The binder covers a stretch of the surface of streptomycin 6-kinase, from Actinomycetes, that runs from proline-rich loops across short strands to a group of helices. It is a 63-residue minibinder with two helices. All structures and effects described here come from computation, and none has been tested at the bench.

Target sequence: MGGLYGLLHVPAPPQLVTLSSCVDRWSGELAELPRDAPVPRRQVEQAVALGRDLAVDAATDGRLIHTDLHYANVLAGDREPWLAIDPKPLSGDPHYEVAPMLWNRWDELAAAPRGIRDGVRLRFHTIVDVAGLDEHRARDWVVVRMLCNALWRLQDPPGVRRQLPTDDYLTRCITIAKSVQD

Starting binder: MMSAFEKEVAIIEMRYRRTAEALREQFADYDDEESEKELEQALEMLSEYKELQLKVVKKLYQN

Modelled complex:
């Protein structure tokens, strides 16, 4: 009888993919990146550790979110991505969805007189405050998600063409991950 | 021509509609009352999530 001792408020519909299963897999792939991969090793190791903790955390699942599970799917920088987006429902954690809102309107951040770091931080705190999120948890998910985005770009097959060159894409991922820390 | 704000809202609305469609497709083979109740609960959670996203975007564009 698992009633009162079971998960009381995890109403995930049958068959939904769980965010915990995703981040478990992604953390394993991050841990296997070669030492010479063009991402800072400190950030990779941090994302692996955080991702492994989130993968076993009960709070990672149970809230309905949507995300693009195809790692080739476009962040806000690609033209007409909103028409090509194929979102899937997940049993997950809303803190996972913070990072895309930091990436959007990058040209405005890049032009900001106070610098990109301050702009990202302002957006981060605005999102956390308005959405009623936990700041520490949101920070952890931003770090994990940005390193996963970097991983996914590095996994692109040869010949895949992207509007943003790989070096620039990776720099944005790392910039966002670093900006929300400190 | 759409403003950046209007584009963000349209993306949120489109994601809501497509995710709701995906949920209905996952439940399409289940016609018992418990499955219908679970679908209704999932759709309500999705709607609340959409409204939260819209609230955040409105604030980000107010500065």
């Amino acid at each position: 009888m698992g009633g009162l001792y079971g998960l009381l408020h995890v109403p995930a519909p049958p068959q939904l993919v769980t965010l915990s299963s995703c981040v478990d897999r992604w953390s394993g792939e991050l841990a296997e990146l070669p030492r010479d991969a063009p991402v800072p090793r400190r950030q990779v190791e941090q994302a692996v550790a955080l991702g492994r903790d989130l993968a076993v955390d009960a709070a990672t699942d149970g809230r309905l979110i949507h995300t693009d599970l195809h790692y080739a799917n476009v962040l806000a920088g690609d033209r007409e991505p909103w028409l090509a987006i194929d979102p899937k429902p997940l049993s997950g954690d809303p803190h996972y969805e913070v990072a895309p809102m930091l990436w959007n309107r990058w040209d405005e951040l890049a032009a900001a007189p106070r610098g990109i770091r301050d702009g990202v931080r302002l957006r981060f705190h605005t999102i956390v405050d308005v959405a009623g999120l936990d700041e520490h948890r949101a920070r952890d998910w931003v770090v994990v998600r940005m390193l996963c985005n970097a991983l996914w770009r590095l996994q692109d097959p040869p010949g895949v063409r992207r509007q943003l060159p790989t070096d620039d894409y990776l720099t944005r991922c790392i910039t966002i991950a670093k900006s929300v820390q400190d | 021509m759409m403003s950046a704000f209007e584009k963000e809202v349209a993306i949120i609305e489109m994601r809501y509609r497509r995710t709701a469609e995906a949920l209905r497709e996952q439940f399409a083979d289940y016609d018992d009352e418990e499955s219908e109740k679970e679908l209704e609960q999932a759709l309500e959670m999705l709607s609340e999530y959409k409204e939260l996203q819209l609230k955040v975007v409105k604030k980000l564009y107010q500065n």

Mutations are always in the binder, and each candidate is built on and compared with the working design, the best one so far.

What does Ile11Gln + Ala42Leu do to the starting design?

Result: The pair is predicted to be strongly deleterious. Ile11, in the first helix, originally packs on target Trp82, while Ala42, in the second, grazes target Leu64. The candidate has no reliable pose, so its contacts cannot explain the loss.

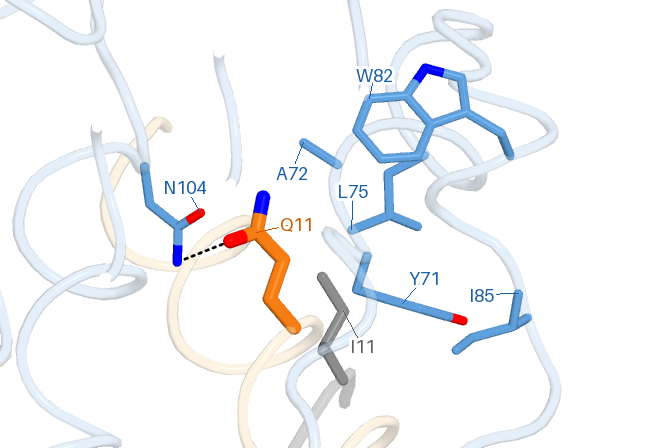
Ile11Gln near target Trp82 and Ile85, with the old side chain gray, the new one orange and target residues blue. Here and below, any dashes link polar atoms that lie close in one sampled model; the discussion ignores those that don't recur across predictions.

How does Tyr61Phe, at the end of the second helix, fare?

Result: Predicted binding is weaker. Tyrosine both hydrogen-bonds to target Arg105 and rests against it, whereas phenylalanine keeps only the packing. The missing hydroxyl is the likely cause, though packing also changes elsewhere.

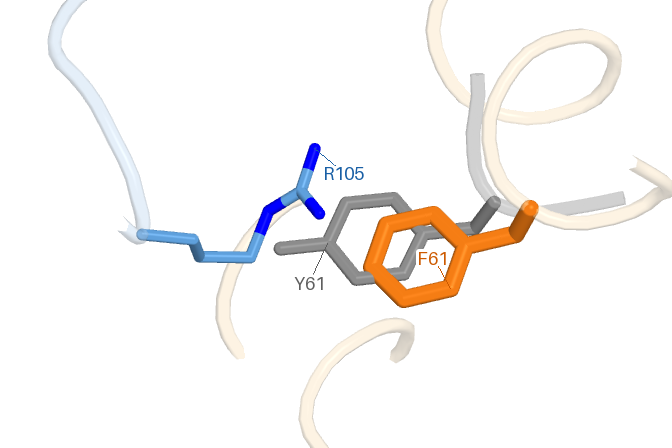
Tyr61Phe beside target Arg105.

What happens with Ala4Pro + Ile11Gln?

Result: The calculation strongly disfavors it and finds no dependable pose. Ala4 only brushes target Arg105, and Ile11 lies against target Trp82. Proline might disturb the first helix, or glutamine might suit the aromatic neighbor poorly, but the effects cannot be separated.

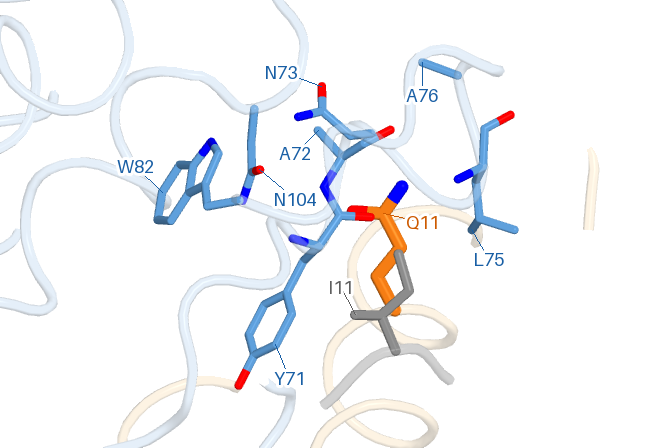
Ile11Gln near target Leu75 and Trp82.

What is the effect of Lys7Glu + Arg24Glu + Met45Gln?

Result: The modelled interaction gets stronger, and this becomes the working design. Met45, in the second helix, packs on target Arg63 and Leu64. Gln45 stays against Leu64 and hydrogen-bonds to its backbone, as an amide can at an exposed strand edge. Positions 7 and 24 make no lasting target contact before or after, but their charge reversals could also contribute.

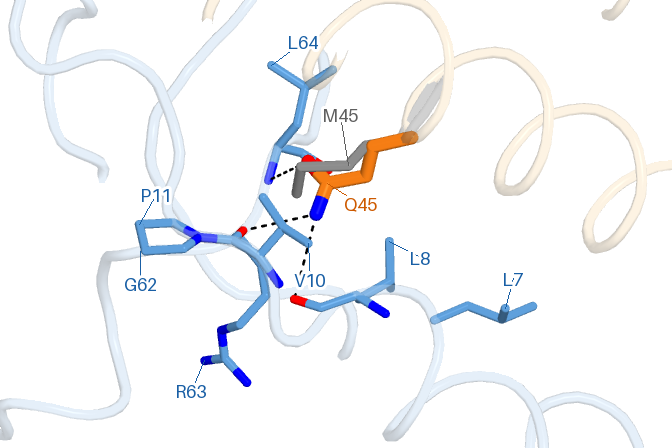
Met45Gln beside target Arg63 and Leu64.

How does Glu8Gln + Gln26Met, both in the first helix, compare?

Result: It is predicted to be deleterious. Gln8 retains the glutamate's hydrogen bond to target Asn104 and adds packing on Arg105. Met26 settles against target Leu16, which glutamine hardly reaches. These contacts do not explain the decline, although removing a negative charge near Arg105 might.

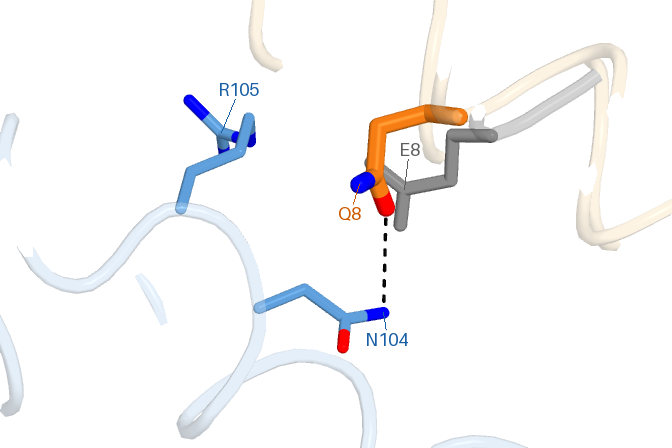
Glu8Gln beside target Asn104 and Arg105.

What follows from Ala42Leu + Lys59Ala in the second helix?

Result: Predicted binding is stronger, and both mutations are carried forward. Leu42 packs on target Leu64, which alanine scarcely reaches. Ala59 keeps the lysine's contact with target Val130 but gives up Thr126. Better hydrophobic cover of Leu64 is a plausible reason, though neither mutation is tested alone.

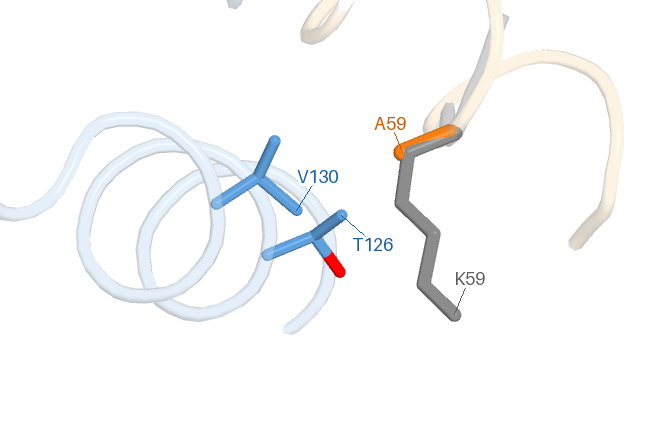
Lys59Ala beside target Thr126 and Val130.

What does Arg18Ile + Leu23Phe + Leu60Met do?

Result: The modelled interaction gets much weaker. Ile18 still touches target Pro87 but cannot make the arginine's hydrogen bond to the Ile85 backbone. Phe23 reaches beyond target Pro89 to Leu16 and Leu64, while Met60 keeps target Arg123 and Ile127 but loses Thr126. Binder Gln45 also loses its backbone hydrogen bond. The added packing apparently fails to offset these losses.

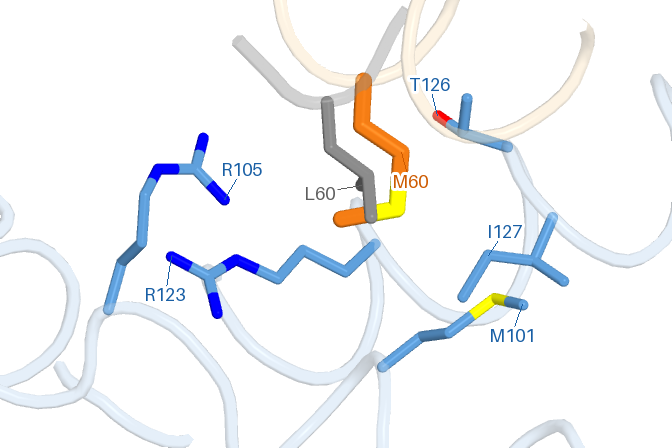
Leu60Met among target Arg123, Thr126 and Ile127.

How does Ala22Gln, in the first helix, fare?

Result: It is predicted to be neutral and is not kept. Alanine sits lightly against target Pro89, while glutamine hydrogen-bonds to the Pro87 backbone. Binder Met14 meanwhile loses its packing on target Ile85, so gain and loss may cancel.

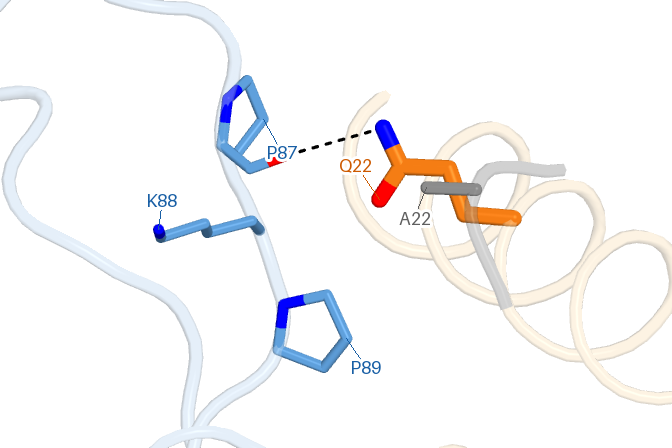
Ala22Gln beside target Pro87, Lys88 and Pro89.

What happens with Ala22Trp + Lys55Trp?

Result: The pair is heavily disfavored by the calculation. In the working design, Ala22 skims target Pro89 and Lys55 lies along target Val130. The bulky indole rings may not fit, but without a trustworthy pose that remains a guess.

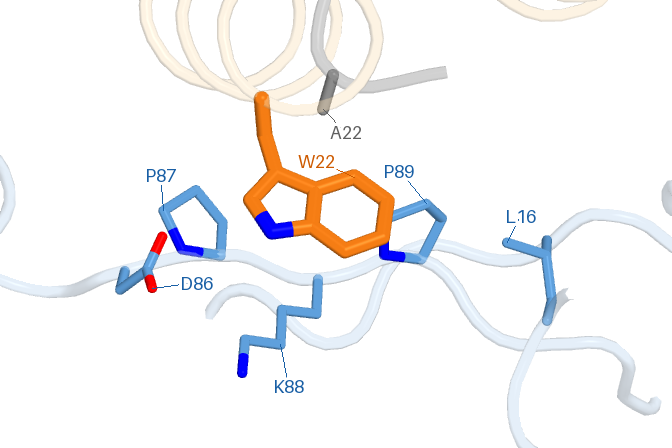
Ala22Trp near target Pro87 and Pro89.

What is the effect of Tyr49Met, midway along the second helix?

Result: It is predicted to be beneficial and joins the working design. Tyrosine packs on target Ile65 and His66, whereas methionine lies on Leu64 and Ile65. His66 gains packing from binder Tyr16 and a hydrogen bond from Thr19, while losing contact with Arg15. The slimmer, flexible side chain probably suits the aliphatic strand and lets the first helix settle against the histidine.

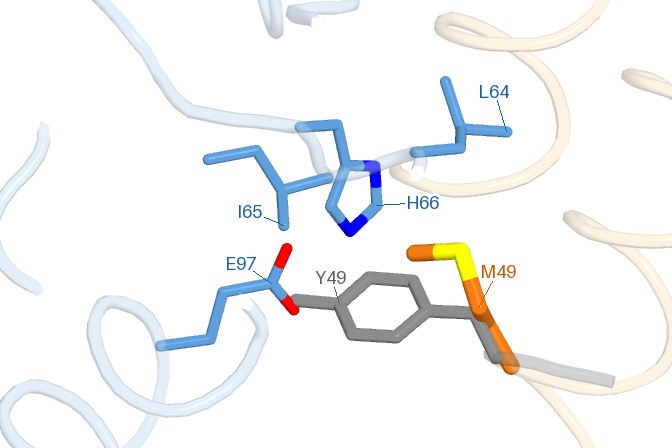
Tyr49Met beside target Leu64, Ile65 and His66.

How does Ile11Gln behave on its own?

Result: Predicted binding is essentially unchanged, and isoleucine stays. Neither side chain holds a steady target contact here, although binder Arg18 loses its bond to the target Ile85 backbone. Ile11 packed on target Trp82 when the earlier Ile11Gln pairs were tried, so a mutation's cost may depend on the surrounding design.

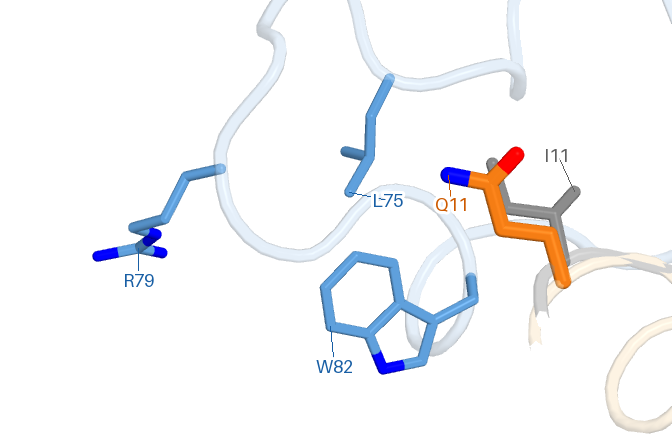
Ile11Gln near target Leu75, Arg79 and Trp82.

What follows from Ile11Lys + Glu34Asp + Gln45Met?

Result: Predicted binding is far weaker, with no credible pose. Beforehand, Ile11 has no stable contact, Glu34 just reaches target Pro13, and Gln45 packs on target Leu64. Restoring methionine undoes part of an earlier favored set, but the loss cannot be assigned to any single mutation.

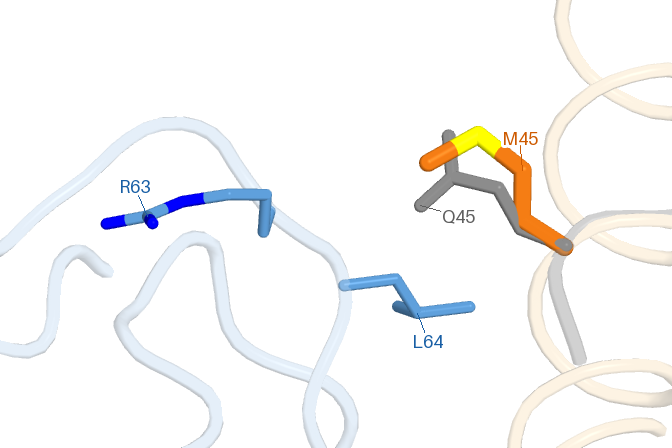
Gln45Met beside target Arg63 and Leu64, with the candidate laid onto the working design's pose.

What does Thr19Leu, in the first helix, do?

Result: The modelled interaction gets weaker. Threonine packs on target His66 and hydrogen-bonds to it. Leucine spreads over His66, Pro87, Lys88 and Pro89 but cannot form that bond. A small polar partner for the histidine seems to be worth more than broader packing.

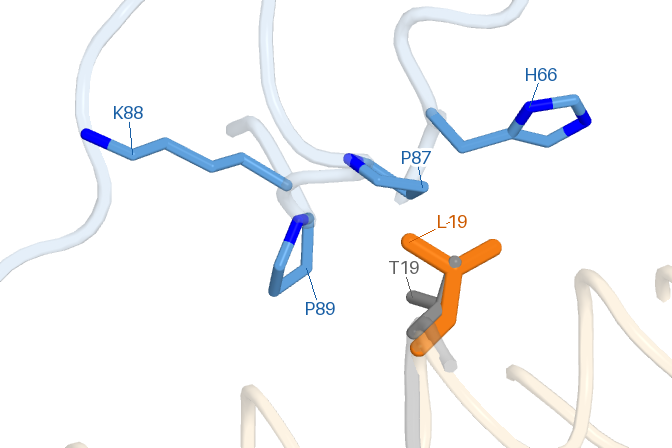
Thr19Leu among target His66, Pro87, Lys88 and Pro89.

How does Arg15Tyr + Leu23Tyr + Asp32Val compare?

Result: It is predicted to be highly deleterious. Tyr15 trades the arginine's salt bridge with target Asp68 for a bond to that residue's backbone and packing on His66 and Pro87. Tyr23 touches target Pro89 as leucine does, and Val32, in the binder's loop, newly reaches target Val10. Binder Glu8 and Arg18 lose their hydrogen bonds too, so the damage may lie in the first helix's polar contacts as a group.

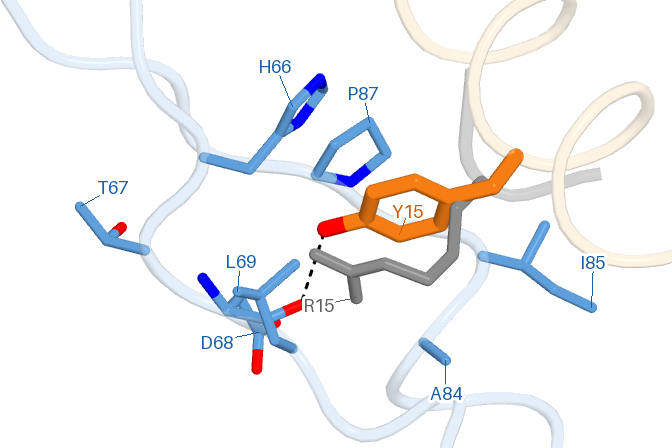
Arg15Tyr near target His66, Asp68 and Pro87.

What happens with Glu8Leu?

Result: Predicted binding is much weaker. Glutamate hydrogen-bonds to target Asn104, while leucine makes only glancing contact with Asn104 and Arg105. This polar site appears to need a hydrogen-bonding partner, and the earlier Glu8Gln pair suggests, less firmly, that charge helps too.

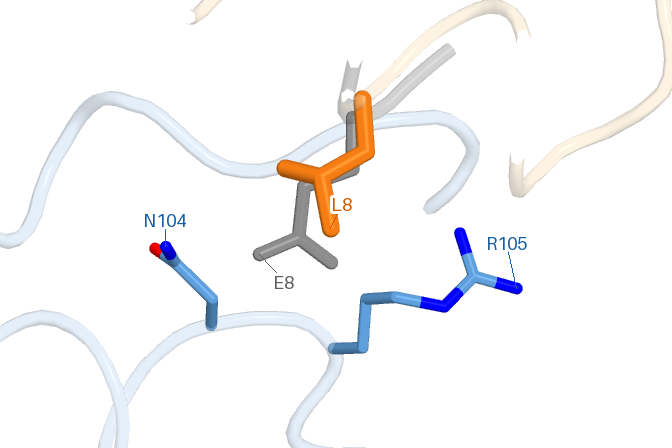
Glu8Leu beside target Asn104 and Arg105.

What is the effect of Thr19Phe + Phe27Leu?

Result: The calculation disfavors it by a wide margin. Phe19 packs on target Leu64, Ile65, His66 and Pro89 but lacks the threonine's hydrogen bond. Leu27 touches target Pro13 and Gln15 in place of Pro14. The binder shifts, pulling its Leu46 off target Leu64 and its Met49 off Ile65, perhaps because the ring at position 19 crowds the strand.

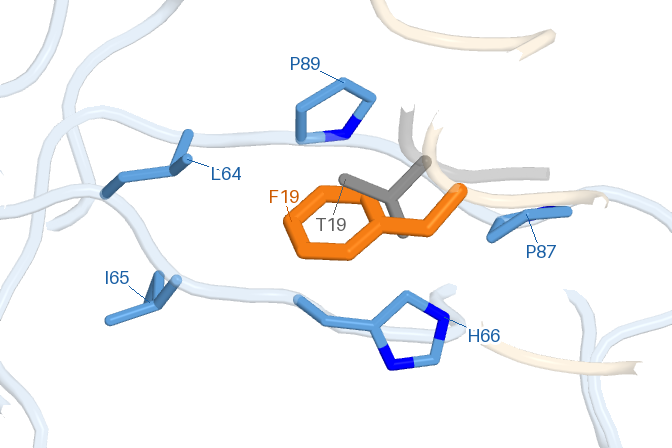
Thr19Phe among target Leu64, Ile65, His66 and Pro89.

The best design overall carries Lys7Glu + Arg24Glu + Ala42Leu + Met45Gln + Tyr49Met + Lys59Ala. Its interface is modelled with confidence, and its predicted binding is far stronger than that of the starting design.

Final binder: MMSAFEEEVAIIEMRYRRTAEALEEQFADYDDEESEKELEQLLEQLSEMKELQLKVVKALYQN

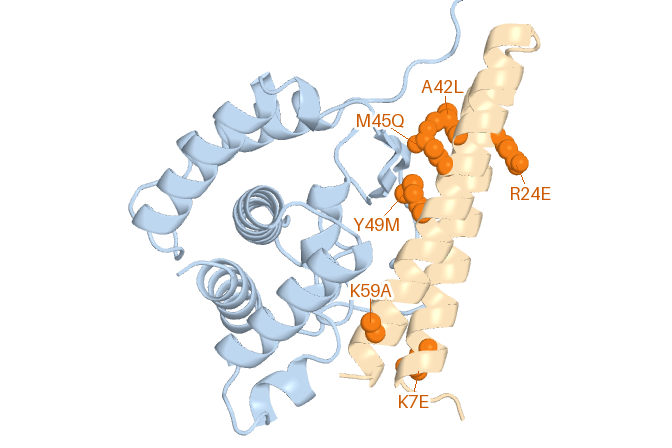
The final complex, with the target pale blue, the binder pale orange and the side chains that differ from the start as orange spheres.

Against this target, the predictions favor polar anchors along the binder's first helix: Glu8 for target Asn104, positively charged Arg15 for Asp68, Arg18 for the Ile85 backbone, and small, hydroxyl-bearing Thr19 for His66. Single mutations support positions 8 and 19, while the case for the arginines rests on combined changes.

On the second helix, they favor Leu42, Gln45, Leu46 and flexible Met49 around target Leu64 and Ile65. Binder Leu52, Val56 and Leu60 supply aliphatic cover for the helical patch around target Ile127, Val130 and Ala131, and tyrosine is preferred to phenylalanine at position 61, beside target Arg105. The calculations argue against trading polar anchors for hydrophobic bulk and against placing tryptophans at binder positions 22 and 55 together.